# Fitting a helical minibinder to a DUF2513 protein

How does a binder grip a surface where nonpolar side chains sit among exposed backbone groups and scattered charges? It has to cover the greasy patches while giving a partner to the polar atoms it buries. This is the problem posed by a stretch of helix and loop on a DUF2513 domain-containing protein from Paenibacillus.

Target sequence: MQLRLNHDCVRDLLLTIEETLPLDAIALTPGLHQHENLSKYEYEEIVYCVSKLREAGFIETIGQDLISPAGRVIKVRGLTYTGHLFLDNIREPSRWKKVKEKADSAGIVALNIMAGLAESYAKKALGLE

The starting binder has 63 residues, arranged as two helices joined by a loop.

Starting sequence: NREELKREMEEVERQMKEVSEQMDRLEAEGKGIFSPEYRRLVQEYVKLQQRYMELLRELRRAQ

Modelled complex:
Amino acid sequence: MQLRLNHDCVRDLLLTIEETLPLDAIALTPGLHQHENLSKYEYEEIVYCVSKLREAGFIETIGQDLISPAGRVIKVRGLTYTGHLFLDNIREPSRWKKVKEKADSAGIVALNIMAGLAESYAKKALGLE
Amino acid sequence: NREELKREMEEVERQMKEVSEQMDRLEAEGKGIFSPEYRRLVQEYVKLQQRYMELLRELRRAQ
């Protein structure tokens, strides 16, 4: 696979899902892609990032994915509790920059490990560690 | 104007739930992902999703 996880796309997806998803509705990946902050990414990249967010347990999806010649459609229910915690720790842009820089230097690509790193920086910012 | 926007958003949300329930029923019947009927519902849902995002943007500007 030539796609790599784009961490900025991950953050933008979490923000968009949080901001725009009605309480008891779903968001389809083509609809998410049309949002002004997500249209800059290729659709294939959006789907890849959504699939990794699901795999990491940061979002909940429902039903079966649609697989068609036009691409995969994933039905997103919303952020999980763990997804909200991760987003809260990376919401501030300067903290997000530090988390990315540390992950890059350490070769960290797994979202669960990045979530732990983000939590550590958030605690340091509050003087807890 | 905010009240009218909120009412429109509630209506779009109801339509989204109705379409998603129809998608769920087709999936339960085994007529899911490749049926023309299911694909039409997906297209309709994406349009409603887009409308909801537009209304939300307008609501934020109407403060």

All structures and changes in binding described here are computational predictions, and none has been checked by experiment.

The binder's first helix lies against target P22 and forms salt bridges with target D24 and K75. Its loop touches target L66, while its second helix runs past the target's I26 to G31 segment and on to T20, H35 and E19.

## 1. M23->L/Y45->F

Binder M23, in the first helix, only grazes target K75. Binder Y45, in the second, packs against target I26 and L28 and hydrogen-bonds to the I26 backbone.

The design ranks lower than the start, and the model cannot place it confidently on the target. Phenylalanine lacks tyrosine's hydroxyl, so a lost hydrogen bond is a plausible cause, although L23 may also contribute.

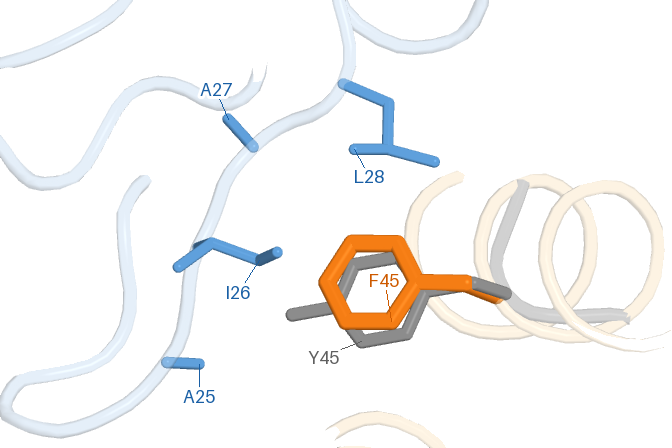
Y45->F is laid onto the earlier pose near target A25, I26, A27 and L28, with the old side chain gray, the new one orange and target residues blue. The close-ups each come from a single predicted structure, whose polar contacts are dashed; the discussion ignores those that don't recur across predictions.

## 2. Q49->Y

Binder Q49 sits in the middle of the second helix, touching target A27 and G31 and hydrogen-bonding to the backbone of L28.

Predicted affinity decreases, and no reliable pose emerges. Alanine and glycine let a partner come very near the target's main chain. A slender amide suits that approach, whereas a rigid ring probably cannot fit and make the same bond.

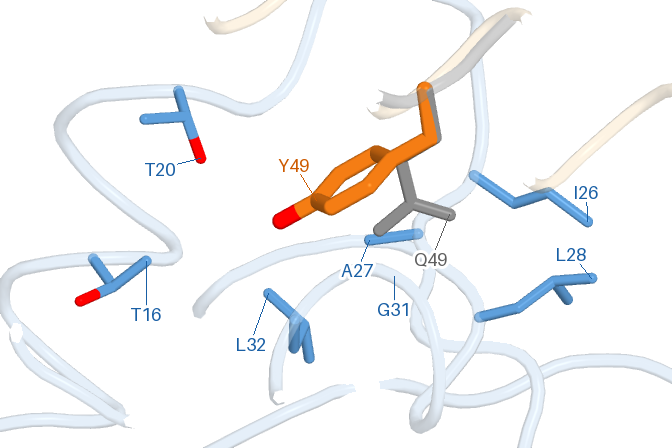
Q49->Y is overlaid on the earlier pose among target T16, T20, I26, A27, L28, G31 and L32.

## 3. M16->F

Binder M16, in the first helix, rests against the ring of target P22.

This design ranks lower, with its placement uncertain. Aromatic rings often pack well on proline, but methionine can bend to fill an irregular space, and that flexibility may matter here.

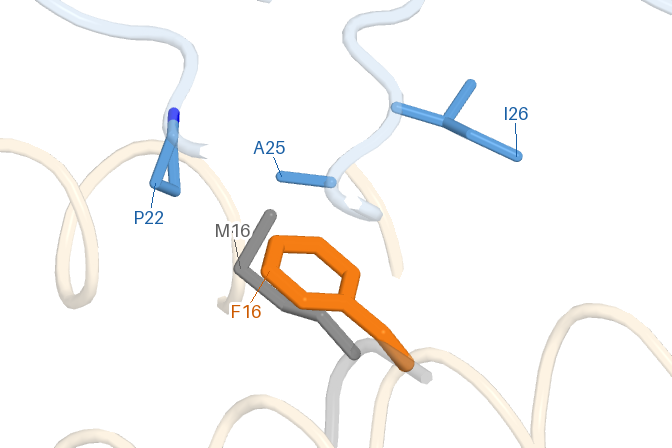
M16->F is shown beside target P22, A25 and I26.

## 4. R57->A

Binder R57, late in the second helix, makes only marginal contact with target E36.

Predicted affinity increases, making this the best design so far. A57 has no steady contact with the target, so the contacts do not explain the gain. Alanine favors helices and may simply be a better occupant than a long, mobile side chain with little to do.

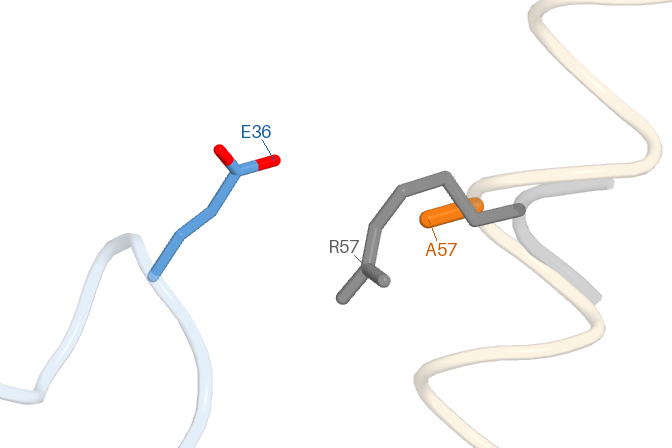
R57->A is shown near target E36.

## 5. I33->E/L56->V

On the A57 design, binder I33 in the loop packs against target L66, and binder L56 in the second helix packs against target T20.

The pair ranks higher and is carried forward. E33 keeps the L66 contact, adds I67 and hydrogen-bonds to the I67 backbone. V56 touches target E19, and binder Y52 now reaches T20, while a hydrogen bond from binder Y38 to target K75 is lost.

Glutamate may suit this target loop because its carbon stem can pack while its tip accepts a backbone hydrogen bond. The repacking around T20 could help too, so neither mutation can take sole credit.

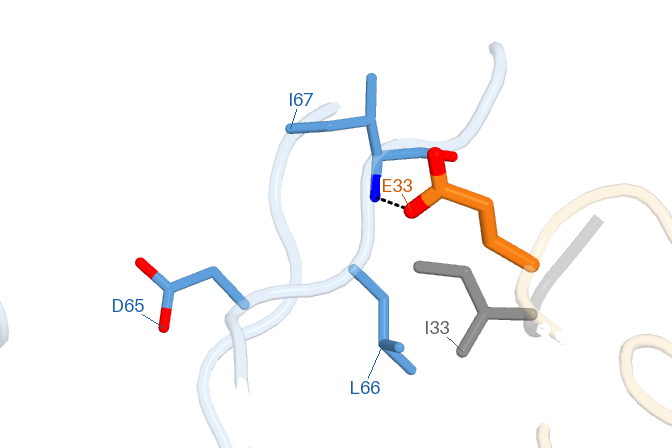
I33->E is shown by target D65, L66 and I67, with the old binder laid onto the new pose.

## 6. K17->R/M53->Q

Binder K17, in the first helix, began with a salt bridge to target D24 but has no steady contact in the best design so far. Binder M53, in the second, packs against target T20, Q34 and H35.

Predicted affinity decreases sharply. R17 finds no steady partner either. Q53 keeps T20 and H35, loses Q34 and gains a hydrogen bond to the backbone of target G31. Position 53 is the likelier cause, since an amide can cost more to strip of water than a new bond repays, but the pairing leaves this unproven.

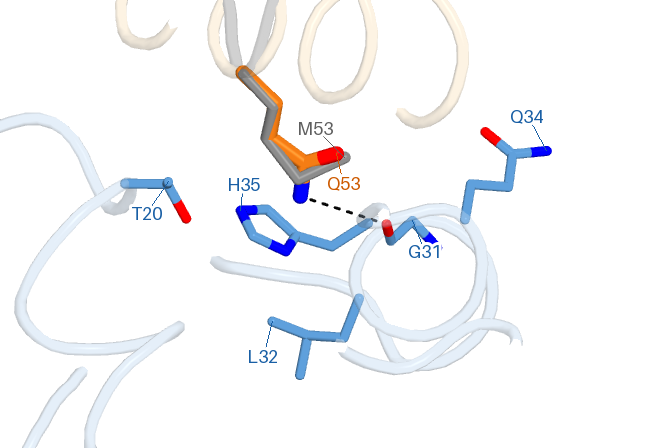
M53->Q is shown among target T20, G31, L32, Q34 and H35.

## 7. V46->I/Q49->Y

Binder V46 packs against target P30. One helical turn away, binder Q49 holds the L28 backbone and touches A27 and G31.

The design ranks far lower and has no dependable pose. Both mutations add bulk to one face of the helix, which suggests crowding. Y49 was already unfavorable alone, so little can be concluded about I46.

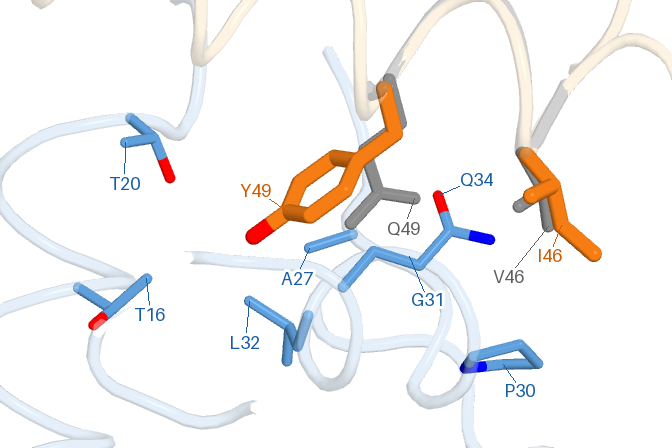
Q49->Y and V46->I are overlaid on the earlier pose near target T16, T20, A27, P30, G31, L32 and Q34.

## 8. M16->Y/Y45->M

These mutations swap residue types between the helices. Binder M16 covers target P22, and binder Y45 lies on target I26 and L28, bonded to the I26 backbone.

A large decrease in predicted affinity follows, and the model finds no convincing placement. Y16 puts a ring where phenylalanine fared poorly, and M45 gives up both ring and hydroxyl. Either could be responsible.

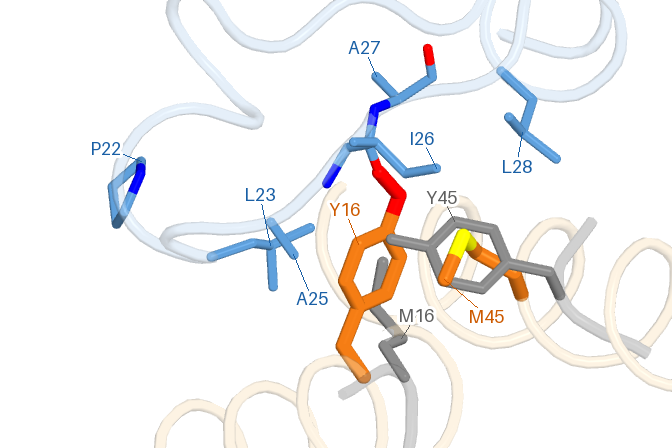
M16->Y and Y45->M are shown with target P22, L23, A25, I26, A27 and L28.

## 9. Q49->W

Tryptophan replaces binder Q49, whose amide meets the target's L28 backbone next to A27 and G31.

This ranks far lower, again without a trustworthy pose. Tryptophan can donate a hydrogen bond, but its broad ring system probably cannot deliver one in the space that glutamine occupies.

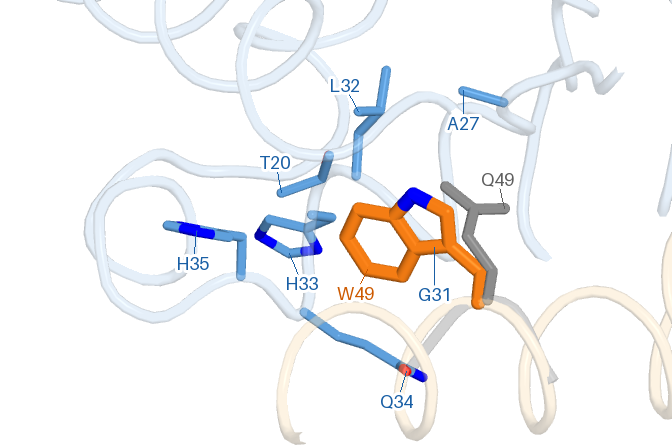
Q49->W is overlaid on the earlier pose by target T20, A27, G31, L32, H33, Q34 and H35.

## 10. E33->Y

Binder E33 packs against target L66 and I67 and hydrogen-bonds to the I67 backbone.

Predicted affinity decreases. Y33 touches target S68 instead, giving up the earlier packing and the bond. This single mutation supports the idea that glutamate's fit to the loop is useful, though it does not settle how the gain in design 5 was shared.

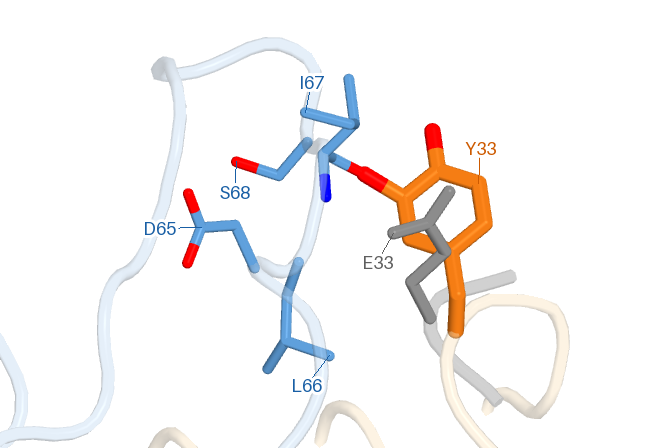
E33->Y is shown beside target D65, L66, I67 and S68.

## 11. K17->R/Q50->V

Binder K17 still lacks a steady partner, and binder Q50, in the second helix, only brushes target Q34.

The design ranks higher and becomes the best so far. R17 lightly touches target D24, while V50 packs against Q34. A compact nonpolar group may settle well against the carbon portion of that glutamine, although the mutations are not tested separately. R17's presence here also strengthens the suspicion that Q53 caused the loss in design 6.

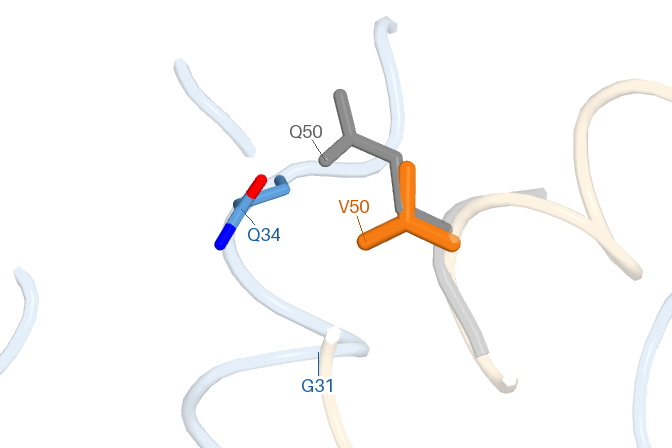
Q50->V is shown near target G31 and Q34.

## 12. E11->S/E44->L

Neither binder E11, in the first helix, nor binder E44, in the second, has a steady contact with the target.

Predicted affinity is essentially unchanged, and the mutations are not kept. S11 and L44 also stay clear of the target, which probably explains why removing these charges matters so little.

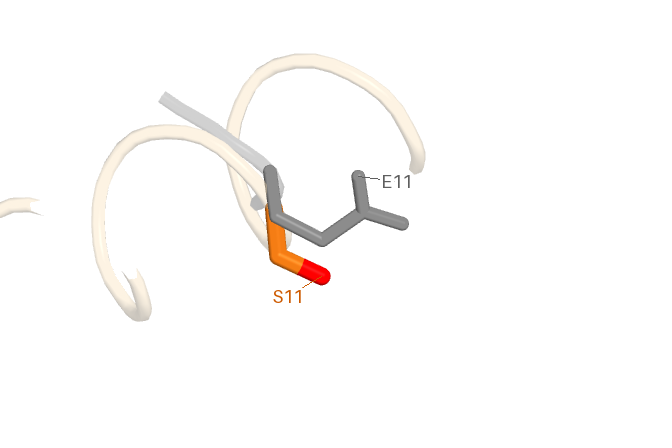
E11->S is shown with no target residue close enough to be drawn.

## 13. Q49->Y

Tyrosine is now placed in the design carrying R17 and V50, where binder Q49 still touches target A27 and G31 and bonds to the L28 backbone.

Predicted affinity decreases steeply, and the pose is unresolved. The changes elsewhere, even at neighboring position 50, do not seem to have made room for a ring.

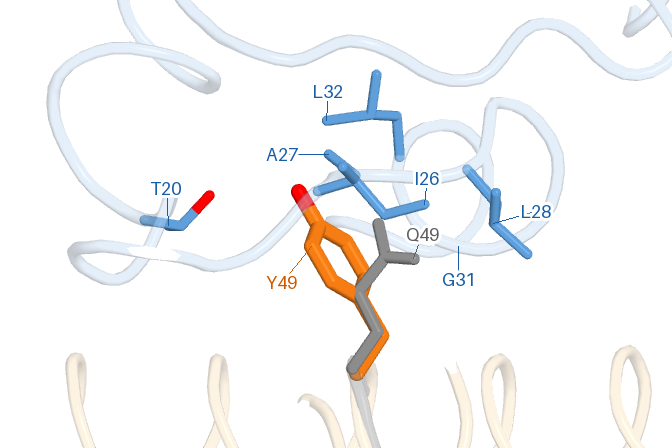
Q49->Y is overlaid on the earlier pose among target T20, I26, A27, L28, G31 and L32.

## 14. Q49->Y/M53->Q

Binder Q49 lies against the target's A27, L28 and G31, and binder M53, a turn further along, packs on T20 and H35.

The combination ranks far lower and cannot be positioned with confidence. Supplying an amide at 53 does not compensate for losing one at 49. Because Y49 alone gives a large drop, the effect of Q53 remains hidden.

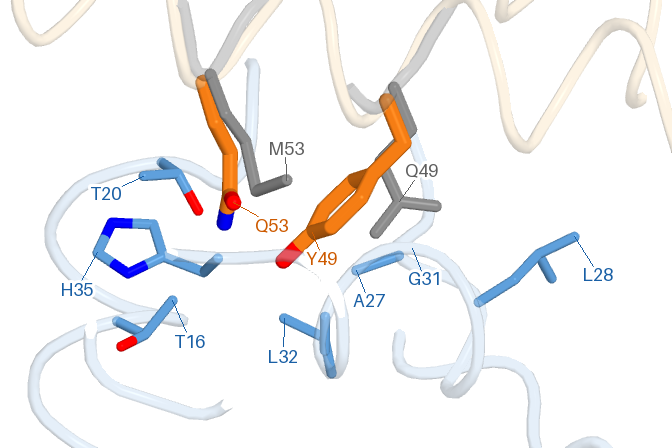
Q49->Y and M53->Q are overlaid on the earlier pose near target T16, T20, A27, L28, G31, L32 and H35.

## 15. Y45->F/Y52->F

Two tyrosines in the binder's second helix lose their hydroxyls. Y45 packs on target I26 and L28 and bonds to the I26 backbone, while Y52 packs on target T20 and P22.

The design ranks lower. Both phenylalanines keep their packing partners, but the bond to I26 disappears. That points to the Y45 hydroxyl, in agreement with designs 1 and 8, although position 45 is never changed alone.

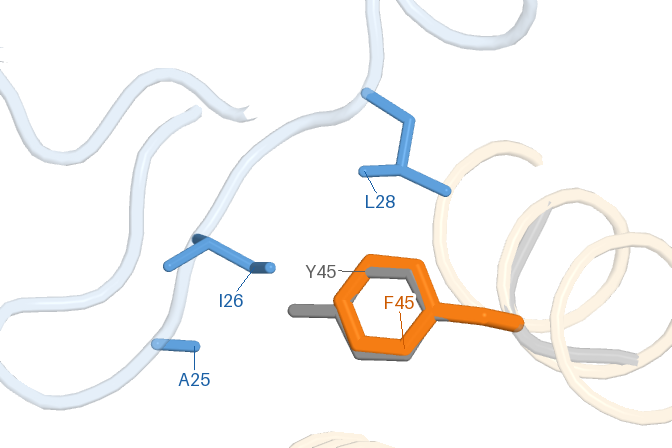
Y45->F is shown beside target A25, I26 and L28.

## 16. E13->Q

Binder E13, in the first helix, packs against target P22.

The ranking is about the same, and the mutation is not kept. Q13 retains P22 and adds a hydrogen bond to the backbone of target L23. The new bond may only replace one with water, leaving packing as this position's main role.

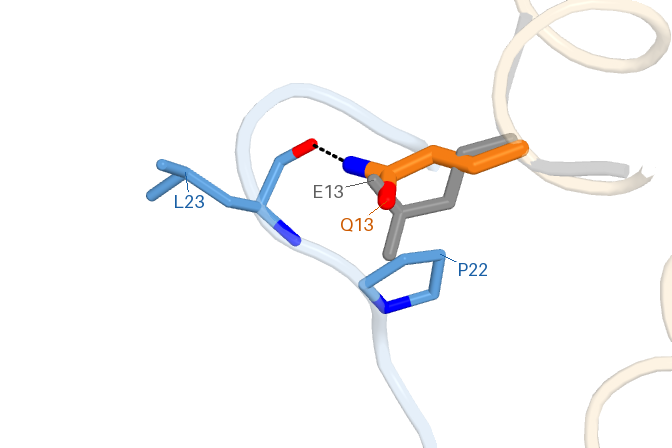
E13->Q is shown next to target P22 and L23.

## What this target wants from a binder

The best design overall is design 11, which carries K17->R/I33->E/Q50->V/L56->V/R57->A. It ranks far higher than the start, and its predicted interface is confident.

Final sequence: NREELKREMEEVERQMREVSEQMDRLEAEGKGEFSPEYRRLVQEYVKLQVRYMELVAELRRAQ

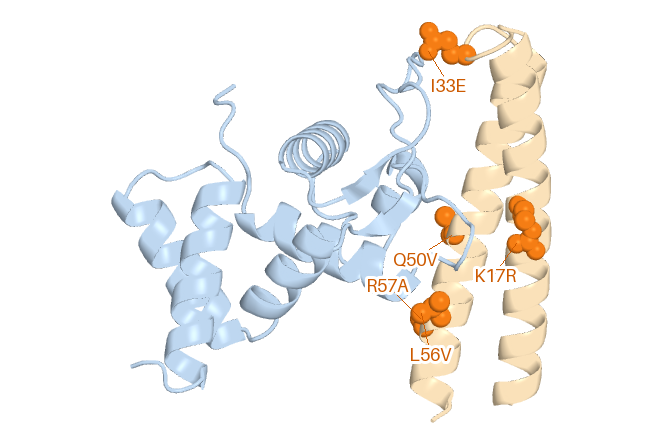
The whole final complex is shown with the target pale blue, the binder pale orange and the side chains that differ from the start as orange spheres.

The predictions favor side chains that pack against the target while also bonding to its backbone. Binder Q49 is the clearest case, offering a slim amide to target L28. Binder Y45 appears to need its hydroxyl for target I26, and glutamate at binder position 33 suits the L66 and I67 loop.

Around these, the favored design places flexible methionines at binder 16 and 53, against target P22 and against T20 and H35. Compact valines at 46 and 50 meet target L28, P30 and Q34, and the Y52 ring spans T20 and P22. Binder 13 accepts glutamate or glutamine, and alanine is preferred to arginine at 57. Binder Y38 on target L66 and the salt bridges from binder E27 to target K75 and binder R60 to target E19 persist, though their worth is untested.

The predictions argue against aromatic rings at binder 49, 16 and 33 and, less directly, against removing the Y45 hydroxyl or putting glutamine at 53. An added hydrogen bond does not by itself raise predicted affinity here, and it seems to pay only when the side chain carrying it also suits its surroundings.